The target is a Clp protease N-terminal domain-containing protein from Streptomyces venezuelae, and the binder is a nanobody.

Target sequence: MTPGEHTPRDHEIGAGMADLSSQHTPRVSDILSSADSLARGMGHDHVGAEHVFLAILHDMEAMPTQVLSEHVSPQQVITALETQMNSPEYLGATEPTDVDASSE

Starting nanobody: QVQLQESGGGLVQPGGSLRLSCAASGSSISTFIPGWYRQAPGKQRELVAAIASTGTPSYADSVKGRFTISRDNAKNTVYLQMNSLKPEDTAVYYCTAYSSEEIERYWGQGTQVTVSS

The two are predicted to dock like this:
């Protein structure tokens, strides 16, 4: 049982996630990686539920996206979410009561 | 791809005004979410103003009522009108534009704004 790069660091980082990380499908792993890339591309120093949801919405093969698309355009949701996520109010740079994104 | 070039920075006394311009080339700015970041020495960068794709502007509380972001799509240019400037507005100001299609934010080189008596 070699701890190699297989991700001992991932197991240690997220205690609750370590309980489930060995059961991630490849699609969930790709979605989590995409959420990180989205945060970096937007210039965010955090990854929140909104980044994960945005990554899911961009994955047209994911079951949640397919189910959602029967009710609303994923692109309309993406546009609305990106508008909020790229606003000063979301980033909280000067607002004392904005989201507590740093608690993640 | 888009290239962004700022102008209009400089030294100004407290209470004064400056207008920053950001000329975009390579792509139409109308397909982006443009904005202005600033970074003072030793501080994290801060988004102070942005325009949603609908054209609706938004502002950080620290600048609300004093700064106005606008866009002229015909000139492919974004502006930041800065009024009632304070010493704490001293920073390098960066024009940015986020592309939803490319999932990427583009940056200008920055222009220094110094508010000093």

The site is mostly helical, with target Leu38, Gly41 and Met42 in one stretch and Glu82, Thr83 and Asn86 through Leu91 in another. Numbering is sequential along each chain, without an antibody scheme. All structures and outcomes are computed, and none has been confirmed by experiment. Each step alters the template, meaning the best design so far.

## Step 1: Ile33 and Tyr59

Binder Ile33 in CDR1 packs against target Glu82, while Tyr59 in CDR2 grazes target Pro88 and Glu89. What do I33L and Y59M do together?

Result: The pair is predicted to be deleterious. The binder can no longer be placed reliably, and neither substitution can be blamed alone.

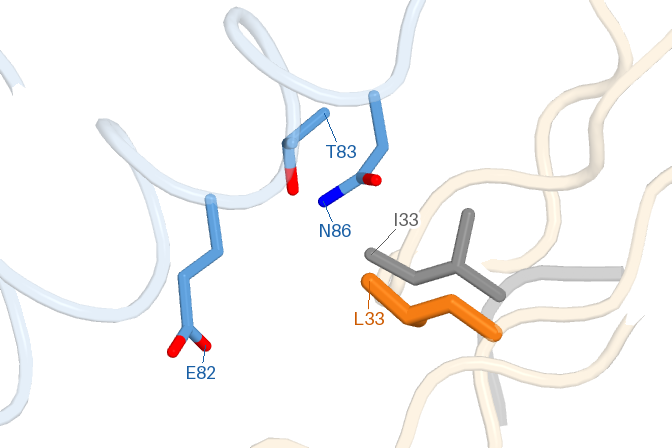
I33L near target Glu82, Thr83 and Asn86, with the old side chain gray, the new one orange and target residues blue. Here and below, any dashes link polar atoms that lie close in one sampled model; only those that persist from model to model count as bonds in the text.

## Step 2: Tyr98

In CDR3, Tyr98 lies against target Gly41, Met42, Glu82 and Asn86. How does Y98L fare?

Result: Predicted binding is weaker, with no dependable pose. Leucine probably cannot span both stretches of the site as the aromatic ring does.

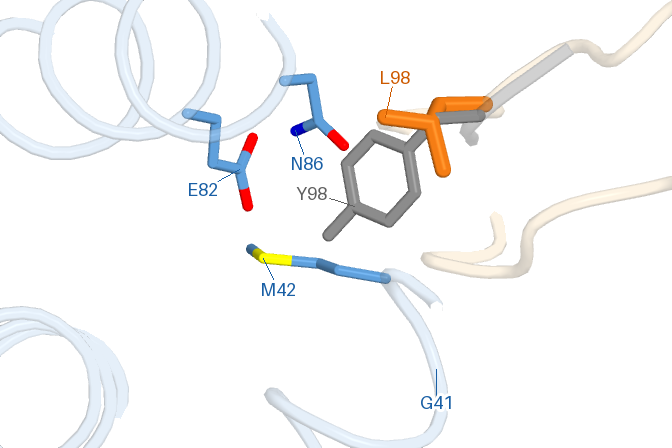
Y98L laid onto the template's pose, with target Gly41, Met42, Glu82 and Asn86.

## Step 3: Ile33

What happens when I33A trims the side chain resting on target Glu82?

Result: The substitution is computed to be unfavorable, and the binder's placement becomes uncertain. A lone methyl group likely falls short of Glu82.

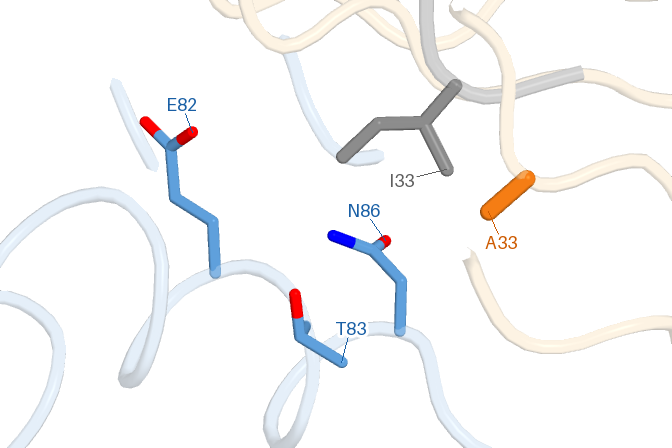
I33A beside target Glu82, Thr83 and Asn86.

## Step 4: Ala50

CDR2's Ala50 only brushes target Asn86 and Pro88. What is the effect of A50G?

Result: The nanobody is less likely to bind, by the model, and finds no convincing pose. Such light contacts hardly explain this; glycine may loosen the local backbone.

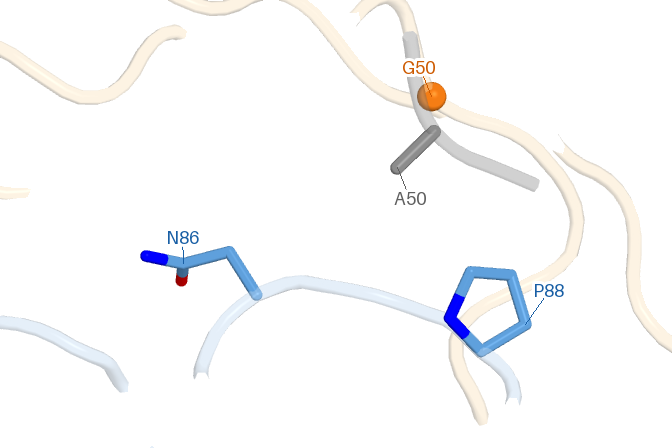
A50G near target Asn86 and Pro88.

## Step 5: Ala52 and Tyr59

Ala52 in CDR2 sits against target Thr83, and Tyr59 skims target Pro88 and Glu89. What follows from two acidic substitutions, A52D and Y59D?

Result: The pair is predicted to be neutral, and the template stays. Asp52 still packs against Thr83, while Asp59 just reaches Pro88. Unless the effects cancel, the ring at 59 seems dispensable.

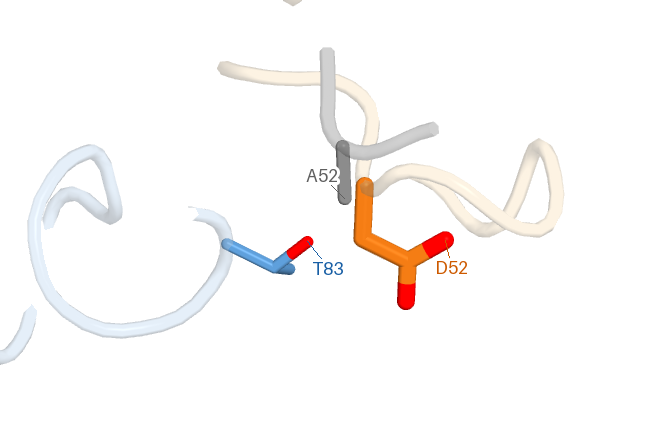
A52D next to target Thr83.

## Step 6: Tyr98

How does Y98I, a branched aliphatic residue, serve where the ring meets target Gly41, Met42, Glu82 and Asn86?

Result: It is predicted to be harmful, leaving no trustworthy pose. As with leucine, hydrophobicity apparently cannot replace tyrosine's reach and flat shape.

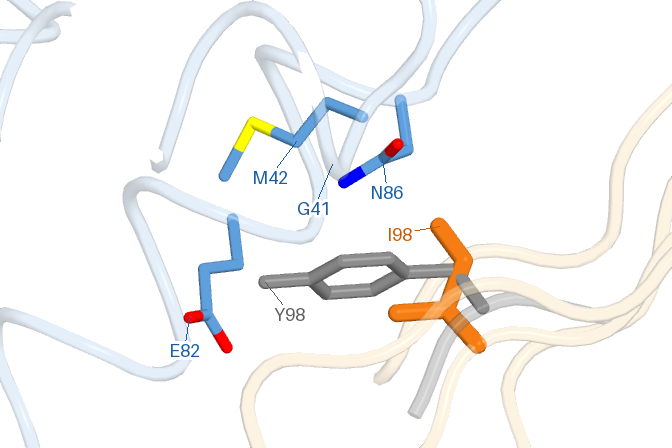
Y98I overlaid on the template's pose, among target Gly41, Met42, Glu82 and Asn86.

## Step 7: Glu104 and Arg105

In CDR3, Glu104 grazes target Gly41. Arg105 hydrogen-bonds backbone to backbone with Gly41, and also to the target's Met42 backbone and Asn86. What do E104K and R105K do?

Result: Predicted binding is stronger, and this becomes the template. Lys104 still grazes Gly41, and Lys105 keeps the Gly41 and Met42 bonds but loses Asn86. The contacts do not explain the gain. Added positive charge may suit this acidic target, though neither substitution is isolated.

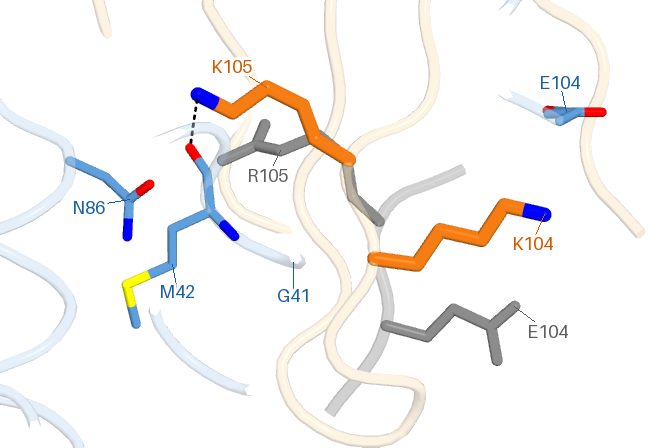
R105K and E104K near target Gly41, Met42 and Asn86.

## Step 8: Ser58

Binder Ser58 in CDR2 lightly touches target Ser87 and Pro88. What does S58Y bring?

Result: It is predicted to be strongly deleterious, and no reliable complex emerges. The large ring may crowd this edge of the site.

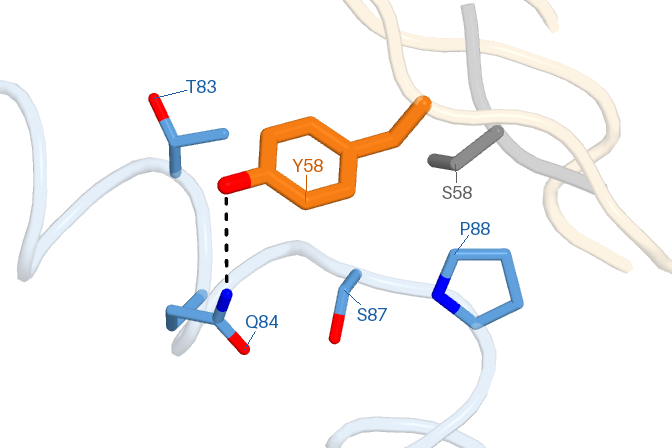
S58Y with target Thr83, Gln84, Ser87 and Pro88.

## Step 9: Ser53

Ser53 in CDR2 makes glancing contact with target Thr79. How does S53G turn out?

Result: The change is computed to be unfavorable, with the pose left in doubt. That faint contact offers little explanation; serine may help hold the loop's shape.

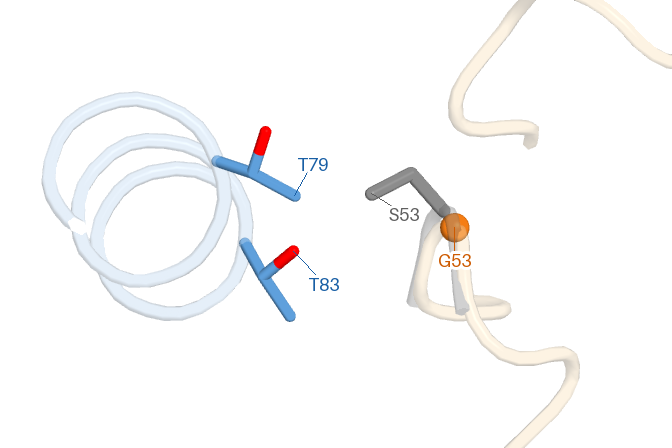
S53G near target Thr79 and Thr83.

## Step 10: Ala52

What if A52G removes the methyl group that leans on target Thr83?

Result: The substitution is predicted to be helpful and joins the template. Gly52 now only brushes Thr83. Since aspartate was tolerated in step 5, simple crowding is a doubtful explanation; glycine may instead let CDR2 settle differently.

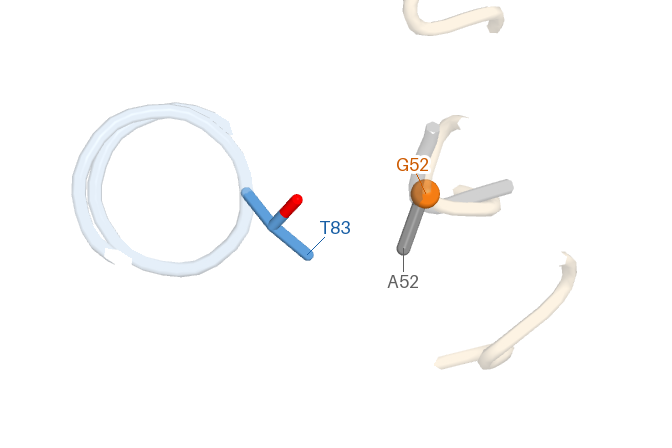
A52G beside target Thr83.

## Step 11: Ile103

CDR3's Ile103 packs against target Leu38. What does I103R do there?

Result: The nanobody is more likely to bind, by the model, so Arg103 is carried forward. It keeps Leu38, adds packing and a hydrogen bond with target His58, and binder Tyr98 regains packing against target Glu82. Arginine's long stem likely preserves the nonpolar contact while its polar tip reaches farther.

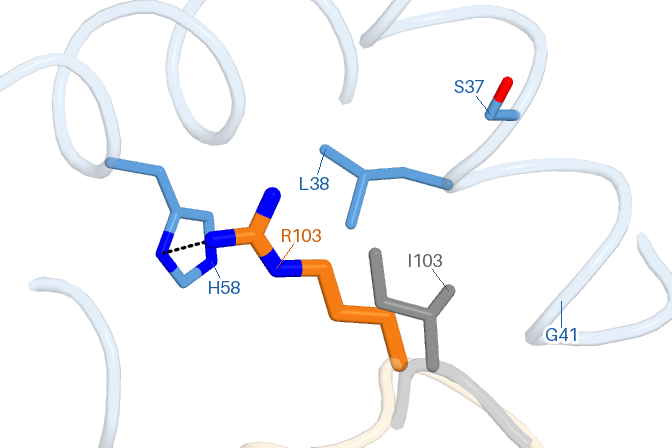
I103R with target Ser37, Leu38, Gly41 and His58.

## Step 12: Ser58

How does S58Q, polar and flexible, compare with the serine that skims target Ser87 and Pro88?

Result: Predicted binding is weaker, so serine stays. Gln58 lightly touches target Thr83, Gln84, Ser87 and Pro88, and binder Lys105 gains a hydrogen bond to target Asn86. These extra contacts do not account for the loss, but both larger residues tried here suggest limited room.

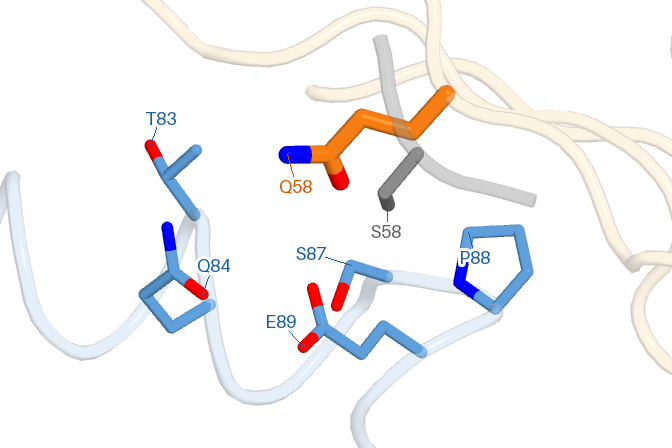
S58Q among target Thr83, Gln84, Ser87, Pro88 and Glu89.

## Step 13: Tyr98 and Ser100

Tyr98 now packs against target Met42, Glu82 and Asn86, and its CDR3 neighbor Ser100 hydrogen-bonds to Glu82. What comes of Y98D with S100K?

Result: The pair is computed to be highly unfavorable, and the model cannot settle on a pose. Losing the ring, placing an acid near Glu82 and removing serine's hydroxyl could each contribute.

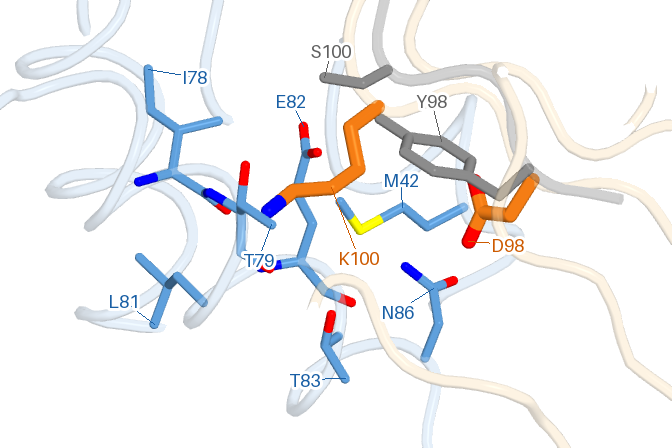
Y98D and S100K laid onto the template's pose, near target Met42, Thr79, Glu82 and Asn86.

## Step 14: Ala50 and Tyr98

Ala50 grazes target Asn86, Ser87 and Pro88, while Tyr98 bridges target Met42, Glu82 and Asn86. How do A50P and Y98S fare?

Result: Predicted binding is much weaker, without a credible pose. Serine probably leaves a gap and proline may distort the strand, but their effects cannot be separated.

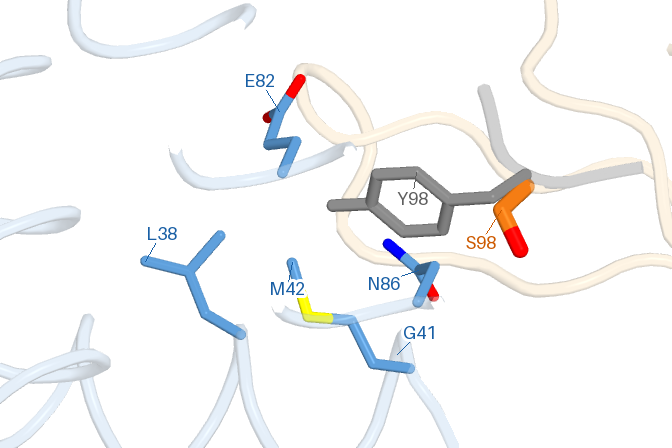
Y98S superposed on the template's pose, with target Leu38, Gly41, Met42, Glu82 and Asn86.

## Step 15: Ser100

Ser100 hydrogen-bonds to target Glu82. What happens with S100Y, which also carries a hydroxyl?

Result: It is predicted to be very harmful, and the binding position becomes unclear. Tyrosine likely holds its hydroxyl too far out and pushes its bulk into the helix.

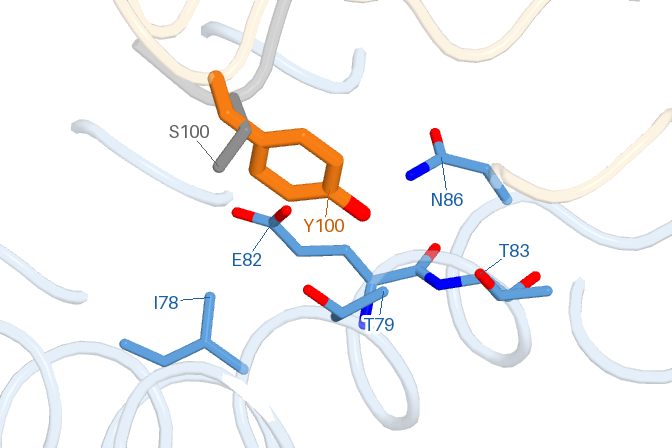
S100Y overlaid on the template's pose, near target Ile78, Thr79, Glu82, Thr83 and Asn86.

## Step 16: Lys105

Lys105 hydrogen-bonds to the backbones of target Gly41 and Met42 and packs against Met42. What does K105M, similar in length but uncharged, do?

Result: The nanobody is far less likely to bind, by the model, and has no well-supported pose. Methionine lacks the positive, hydrogen-donating tip of lysine and arginine, which probably engages the Met42 backbone.

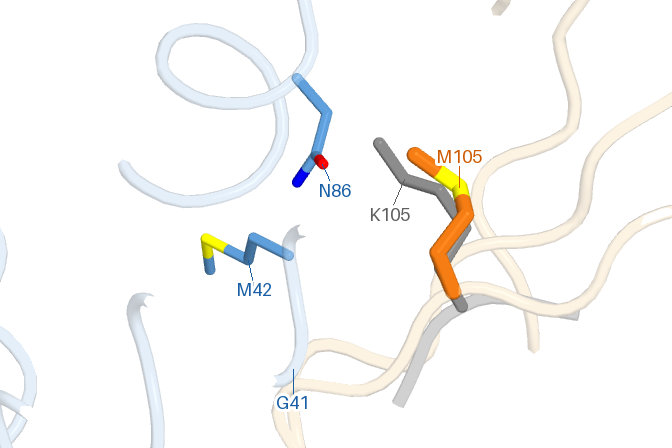
K105M laid onto the template's pose, beside target Gly41, Met42 and Asn86.

## What this target wants

The best design is that of step 11, carrying A52G, I103R, E104K and R105K. Its predicted binding is much stronger than the starting nanobody's, though its modelled interface is only moderately confident.

Final nanobody: QVQLQESGGGLVQPGGSLRLSCAASGSSISTFIPGWYRQAPGKQRELVAAIGSTGTPSYADSVKGRFTISRDNAKNTVYLQMNSLKPEDTAVYYCTAYSSEERKKYWGQGTQVTVSS

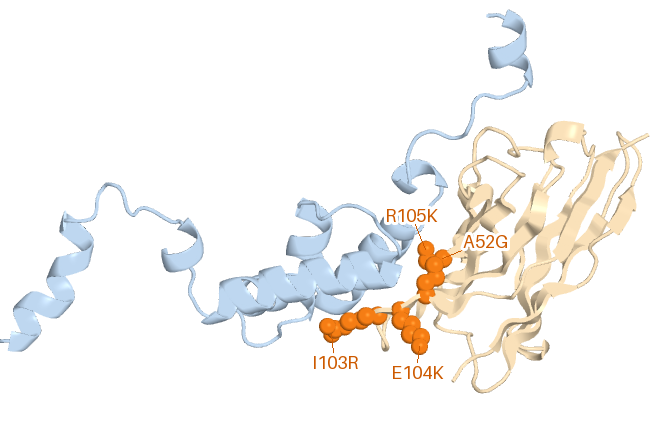
The final complex, target pale blue and binder pale orange, with side chains that differ from the start as orange spheres.

The predictions favor an interface carried mainly by CDR3: tyrosine at 98 across target Met42, Glu82 and Asn86, a small serine at 100 bonding to Glu82, arginine at 103 reaching Leu38 and His58, and a positive residue at 105 against Gly41 and Met42. Lys104 is favored only as tested, together with Lys105. Binder Ile33 adds packing against target Glu82, and framework Leu47, never varied, covers target Ser87, Pro88 and Leu91.

In CDR2, the predictions favor small residues: Ala50, Gly52, Ser53 and Ser58. They argue against losing the ring at 98, shrinking 33, enlarging 58 or 100, removing the charge at 105, and putting glycine at 50 or 53.